# Substitutions in a nanobody against an ANTAR domain-containing protein

The target is an ANTAR domain-containing protein from Nocardiaceae.

Target sequence: MTAANGTHSGLPDDVQRALSQRAPIEQAKGMLMAIHRISADAAFGLLVDRSQGTNRKLRDIAQELVDRASTER

Starting nanobody, numbered sequentially along the chain: QLQLVESGGGLVQAGGSLRLSCTASGSYNLIGWFRQGPGKEREFVAYIAARTGKTYYADSVKGRFTISRDNAKNTLYLQMNSLKSEDTAVYYCAALELLGPFARRVWGKGTRVTVSS

Structure prediction before any mutation:
Amino acid sequence: MTAANGTHSGLPDDVQRALSQRAPIEQAKGMLMAIHRISADAAFGLLVDRSQGTNRKLRDIAQELVDRASTER
Amino acid sequence: QLQLVESGGGLVQAGGSLRLSCTASGSYNLIGWFRQGPGKEREFVAYIAARTGKTYYADSVKGRFTISRDNAKNTLYLQMNSLKSEDTAVYYCAALELLGPFARRVWGKGTRVTVSS
Repeated sequence: MTAANGTHSGLPDDVQRALSQRAPIEQAKGMLMAIHRISADAAFGLLVDRSQGTNRKLRDIAQELVDRASTER
Repeated sequence: QLQLVESGGGLVQAGGSLRLSCTASGSYNLIGWFRQGPGKEREFVAYIAARTGKTYYADSVKGRFTISRDNAKNTLYLQMNSLKSEDTAVYYCAALELLGPFARRVWGKGTRVTVSS
């Protein structure tokens, strides 16, 4: 049973958990696609290229982008 | 500062081929091409990743265009085959670099491709 947290989606907990595990990568991809008008595959490739160049996990790169966009918007 | 210089544009008959070049001075994560046709918005064409060499194409050019890079010369190429009139556009070299939590895109000045029937 999760601690109380506001939800906008109304989705079941197991669906929300799956989306949370993948959401940073998908959110970062969407941001890059919208901002730069590139394909989903190119956006993913940008994240992978940065991950390999910095030796950081892909999810962490994506989470950083999502976190900064949220705080600056 | 990253600078991009395109060349290779010109007039070509439908069905023909043309090769664009872009020289880059600086670093990037992805480099590739966009294009803007008459009365249209600028659209993605192709990218190549600097470290992996993986390529990405818009559906409208898959199988006809090939992007490649000469790492020693930091030069990007776009081989355009089976050209159609709808490929007529100004082609822009573009590079993307992740800078911490942000991405920066740098544009070249463009090179014009005209496909005549």

Every structure and change in binding described here is a computed prediction, not a measurement.

## Trial 1

Q: Is L98V, in the binder's CDR3 loop, favourable or unfavourable for binding?

A: It is predicted to be unfavourable. Valine is shorter than leucine and branches nearer the backbone, but neither version has a reliable position on the target, so contacts cannot explain the loss. Leu98 stays.

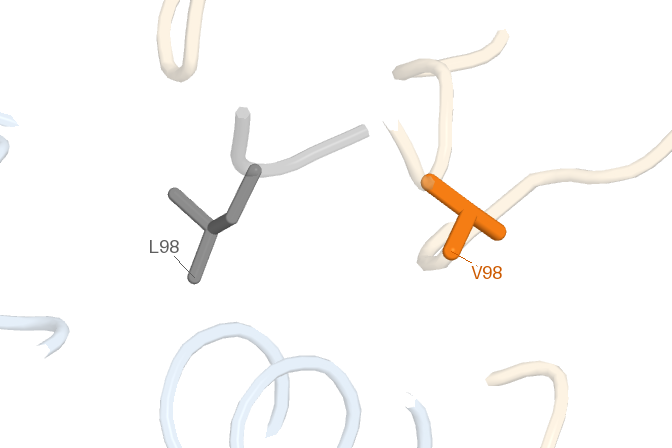
L98V, with the old binder laid onto the new pose and no target residue near enough to draw; close-ups show old side chains in gray, new ones in orange and target residues in blue. In every panel, a dashed line is a polar contact in that particular model; the text counts only contacts that most of the models share.

## Trial 2

Q: Does the L98H variant retain, exceed or fall short of the starting design's binding?

A: Its predicted binding falls short. Histidine puts a polar ring in place of a hydrocarbon side chain. The position may prefer the latter, although both complexes are too uncertain to tell.

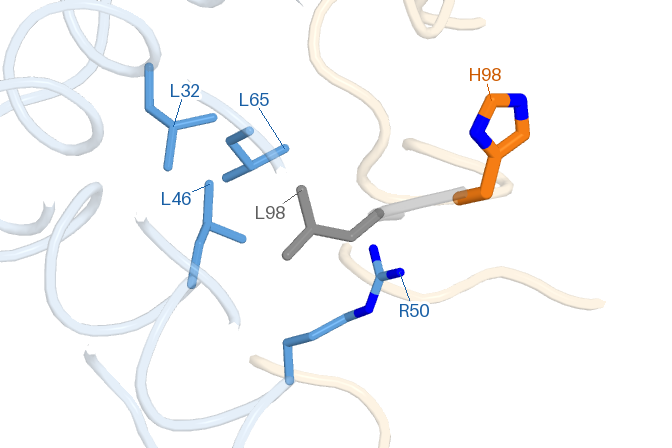
L98H, with target Leu32, Leu46, Arg50 and Leu65.

## Trial 3

Q: Would P101W, further along CDR3, compromise the binder's hold?

A: Yes, the hold is expected to weaken. Exchanging rigid proline for bulky tryptophan could reshape the loop, but there is no dependable binding geometry against which to check that idea.

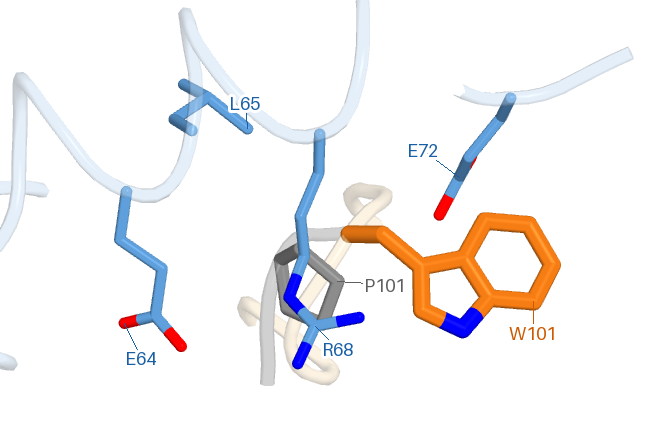
P101W, with target Glu64, Leu65, Arg68 and Glu72.

## Trial 4

Q: What binding outcome is expected from A49Y, near the beginning of the binder's CDR2?

A: Binding is predicted to be impaired relative to the start. A methyl group becomes a large aromatic side chain, and the binder's placement remains unresolved, leaving the cause open.

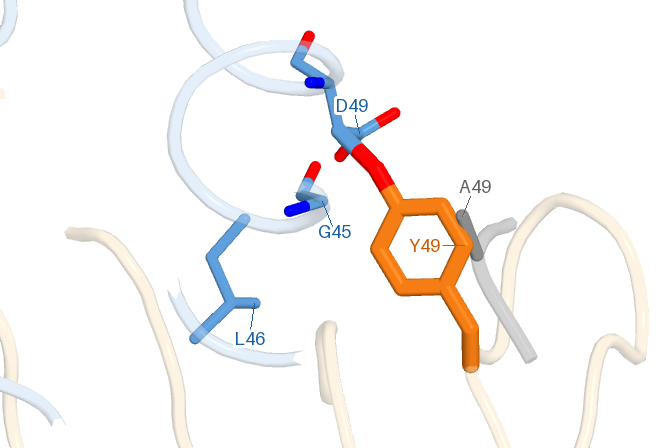
A49Y, with target Gly45, Leu46 and Asp49.

## Trial 5

Q: How does R105L, at the end of the binder's CDR3, affect binding strength?

A: Computed binding strength decreases. Leucine removes a positive charge and the side chain's ability to form hydrogen bonds, but no trustworthy contacts show whether either matters. The starting design still stands.

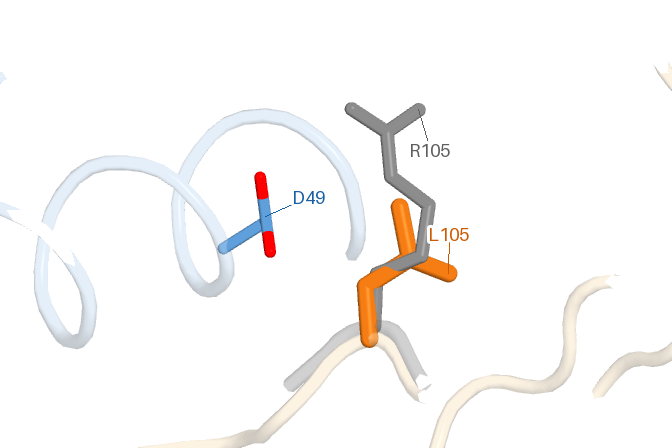
R105L, with target Asp49 and the old binder laid onto the new pose.

## Trial 6

Q: Is the CDR3 substitution A103T favourable or unfavourable for binding?

A: It is predicted to be strongly favourable. Whereas the alanine version cannot be placed reliably, binder Thr103 rests against target Leu32, Ile35 and His36 and forms a hydrogen bond with His36. Threonine offers both a methyl group and a hydroxyl, which plausibly suits a helix presenting hydrophobic residues beside a polar ring. A103T is carried forward.

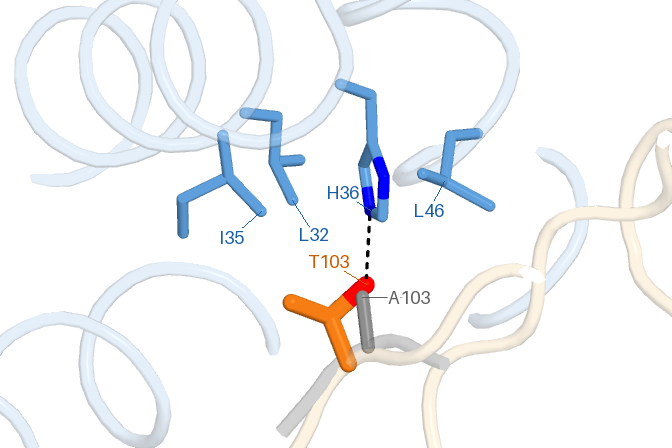
A103T, with target Leu32, Ile35, His36 and Leu46.

## Trial 7

Q: Would G100Q, in the middle of CDR3, compromise the hold of the best design so far?

A: Yes, the predicted hold is far weaker. Binder Gly100 only grazes target Arg50, Glu64 and Leu65, yet with glutamine the complex becomes uncertain. There may be little room for a side chain, or the loop may need glycine's backbone freedom.

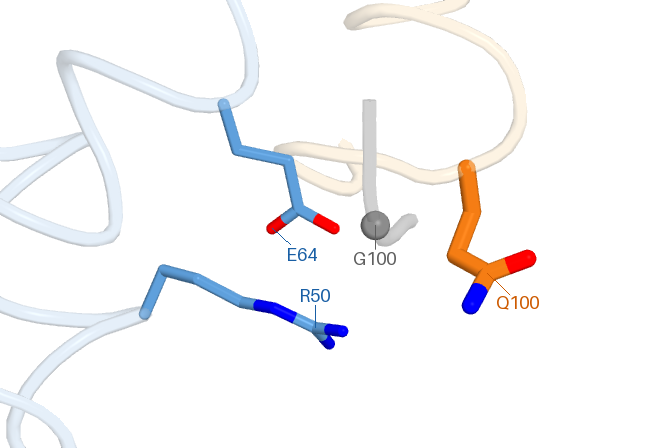
G100Q laid onto the earlier design's pose, with target Arg50 and Glu64.

## Trial 8

Q: Does G100N retain, exceed or fall short of the binding of the best design so far?

A: It falls far short in the prediction. Glycine's light contacts again give way to an ill-defined complex. Asparagine is shorter than glutamine and more tolerant of unusual backbone angles, so glycine's tiny size may be what counts. Gly100 stays.

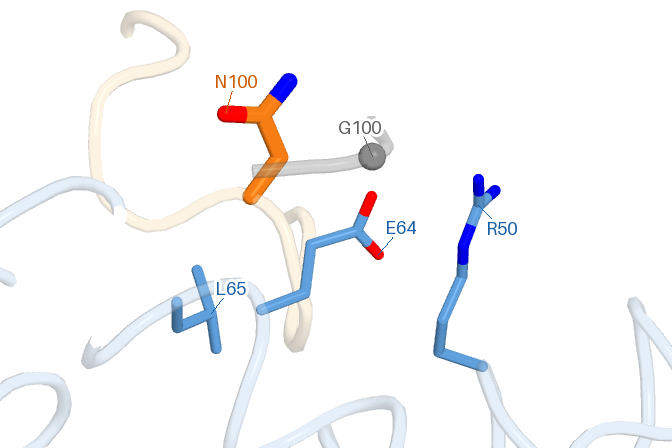
G100N laid onto the earlier design's pose, with target Arg50, Glu64 and Leu65.

## Trial 9

Q: What should we expect from T52S, in CDR2, relative to the best design so far?

A: Binding is expected to improve. Serine keeps threonine's hydroxyl and drops its methyl group. Both residues merely brush target Asp49 and Gln52, so the contacts do not explain the gain. T52S is kept alongside A103T.

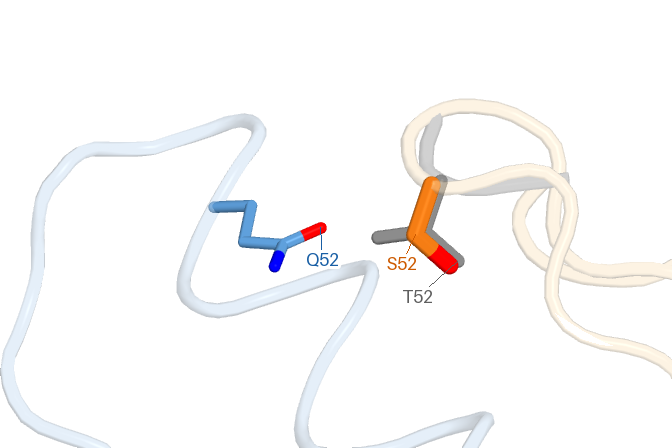
T52S, with target Gln52.

## Trial 10

Q: What does R51Y, at the neighbouring CDR2 position, do to binding strength?

A: Predicted strength drops sharply. Binder Arg51 lies against target Asp49, Gln52 and Gly53, engaging Asp49 through a salt bridge and a backbone hydrogen bond. The tyrosine variant finds no convincing position, perhaps because its neutral ring cannot replace the charge pairing. Arg51 stays.

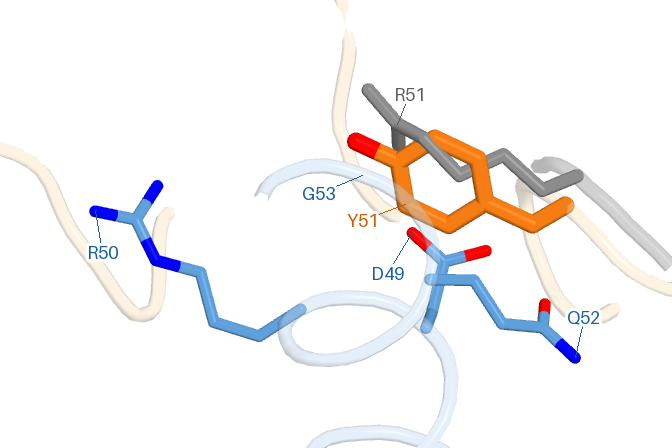
R51Y laid onto the earlier design's pose, with target Asp49, Arg50, Gln52 and Gly53.

## Trial 11

Q: Is R105E, a charge reversal in CDR3, favourable or unfavourable?

A: It is favourable for predicted binding. Binder Arg105 leans on target His36 and hydrogen-bonds to its backbone, whereas Glu105 hydrogen-bonds to the histidine's side chain. In the binder's framework, Arg42 now bonds to that backbone and meets target Arg37, while binder Phe34 leaves target Arg37 and Ile38.

A negative charge may suit the neighbourhood of target His36 and Arg37. Leucine's result in the starting design suggests that simply removing the positive charge is not enough. R105E is carried forward.

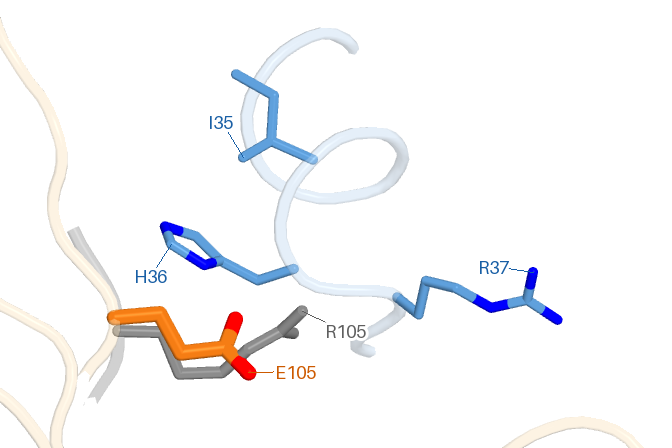
R105E, with target Ile35, His36 and Arg37.

## Trial 12

Q: Would E97N, early in CDR3, compromise the binder's hold?

A: Yes, the modelled hold loosens. Binder Glu97 only skims target Leu46, and Asn97 makes no consistent contact. Binder Glu105 settles against target His36, but binder Arg42 loses its contacts with target His36 and Arg37. The cost may therefore be indirect, through how the binder sits. Glu97 stays.

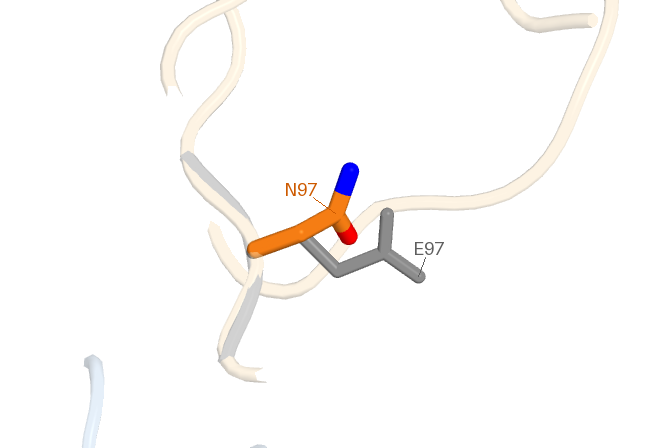
E97N, with no target residue near enough to draw.

## Trial 13

Q: What outcome is expected from L98Y relative to the best design so far?

A: Predicted binding is severely impaired. Binder Leu98 now nestles among target Leu46, Leu47, Arg50 and Leu65, with its backbone hydrogen-bonded to Arg50. With tyrosine, no reliable arrangement emerges. This largely hydrophobic site seems to match leucine: tyrosine may be too large and, judging from the starting design, valine too short and histidine too polar.

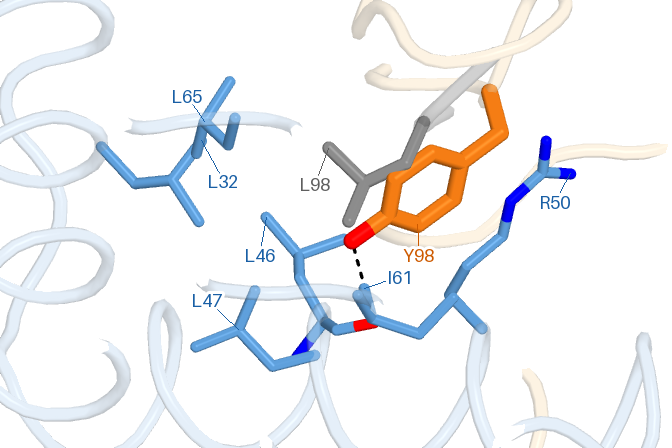
L98Y, with target Leu32, Leu46, Leu47, Arg50, Ile61 and Leu65.

## Trial 14

Q: With Glu105 now in the binder, how does R51Y affect binding strength?

A: Computed strength again falls steeply. This time the complex can be interpreted: binder Tyr51 keeps the backbone hydrogen bond to target Asp49 and still meets Gln52 and Gly53, but loses the salt bridge and packing with Asp49. Binder Asn29 also lets go of target Leu46 and Asp49. New contacts from binder Ala49 and Ser52 to target Asp49, and from binder Glu105 to target His36, apparently cannot compensate.

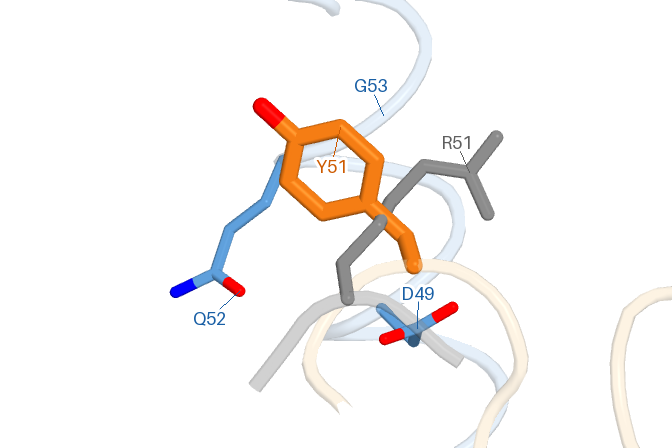
R51Y, with target Asp49, Gln52 and Gly53.

## Trial 15

Q: Is N29R, in the binder's CDR1, favourable or unfavourable?

A: It is predicted to be highly unfavourable. Binder Asn29 fits against target Leu46, Asp49 and Arg50 and hydrogen-bonds to Asp49. Arginine makes a salt bridge with Asp49 and bonds to its backbone, but gives up that packing.

Binder Leu30 also loses target Ala42, and binder Arg42 loses target His36 and Arg37, although binder Phe34, Phe44 and Glu105 gain contacts. A compact fit seems to be worth more here than an added charge pair.

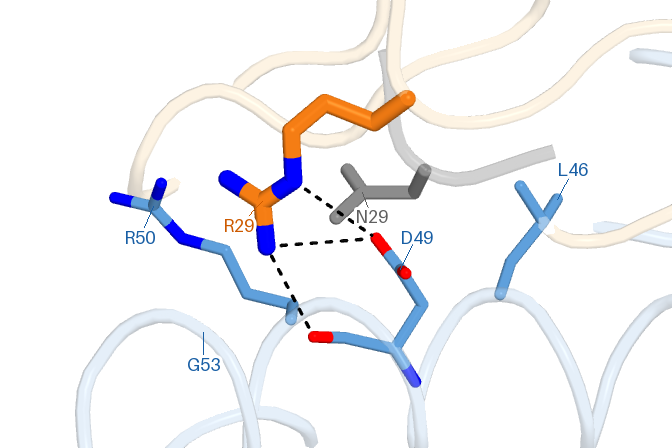
N29R, with target Leu46, Asp49, Arg50 and Gly53.

## Trial 16

Q: Does R51T retain, exceed or fall short of the binding of the best design so far?

A: Its expected binding falls far short. Binder Thr51 hydrogen-bonds to target Asp49 through both backbone and side chain and still touches Gln52, but the salt bridge and the packing with Asp49 and Gly53 disappear. Binder Phe34 regains target Arg37 and Ile38, while binder Arg42 loses its bond to target His36 and sits near the like charge of Arg37. As with tyrosine, the likely lesson is that arginine's charge and reach matter at position 51.

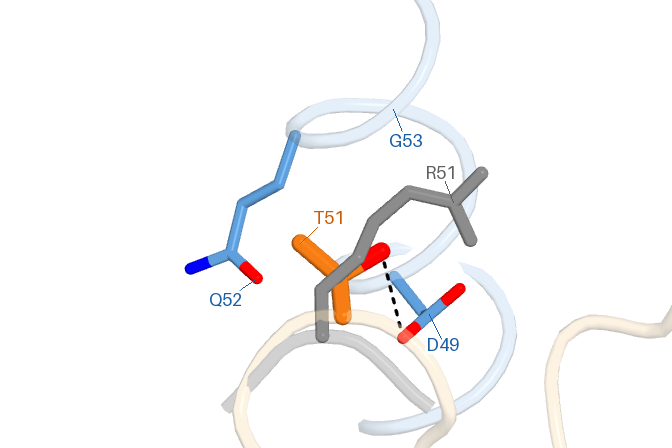
R51T, with target Asp49, Gln52 and Gly53.

## Trial 17

Q: Would T103D, in CDR3, compromise the binder's hold?

A: Yes, it is predicted to weaken the hold greatly. Binder Thr103 sits against target Leu32, Ile35 and His36 and hydrogen-bonds to the histidine, whereas the aspartate variant has no well-defined placement. Aspartate can accept hydrogen bonds, but it lacks the methyl group, and burying its charge beside hydrophobic residues is probably costly. Thr103 stays.

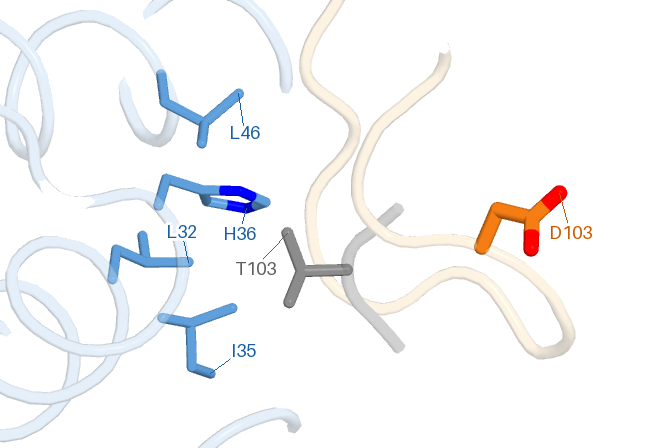
T103D laid onto the earlier design's pose, with target Leu32, Ile35, His36 and Leu46.

## What this target wants from a binder

The best design overall carries A103T, T52S and R105E. It is predicted to bind far better than the start, with a confidently modelled interface.

Final sequence: QLQLVESGGGLVQAGGSLRLSCTASGSYNLIGWFRQGPGKEREFVAYIAARSGKTYYADSVKGRFTISRDNAKNTLYLQMNSLKSEDTAVYYCAALELLGPFTREVWGKGTRVTVSS

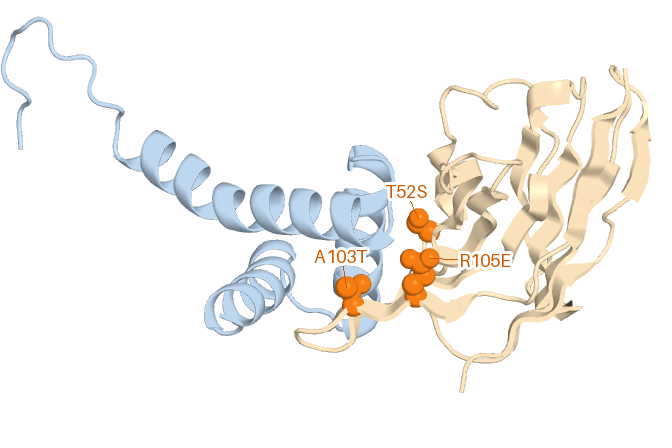
The whole final complex, with the target in pale blue, the binder in pale orange and the side chains changed by T52S, A103T and R105E as orange spheres.

In CDR3, the predictions favour side chains that match the target's helices in size and polarity. Binder position 103 prefers threonine, small and uncharged, to meet target Leu32 and Ile35 while bonding to His36. Binder position 98 prefers leucine among target Leu46, Leu47 and Leu65, and position 105 does best with glutamate beside target His36.

Around target Asp49, the predictions favour a long, positive arginine at binder position 51 and a compact, polar asparagine at 29. Serine is preferred to threonine at 52, for reasons that remain unclear.

The modelled interface also rests on positions not varied here. Binder Phe44, Tyr47 and Leu96 gather around target Ile38, binder Leu30 and Tyr56 meet target Ala42, and binder Glu41 forms a salt bridge with target Arg37.

The predictions argue against enlarging binder Gly100 or Asn29, removing the charge of Arg51 or Glu97, replacing Leu98 with a shorter or aromatic residue, and putting an acid at 103. Bulky rings at binder positions 49 and 101 are also disfavoured, though they are tested only in the uncertain starting complex.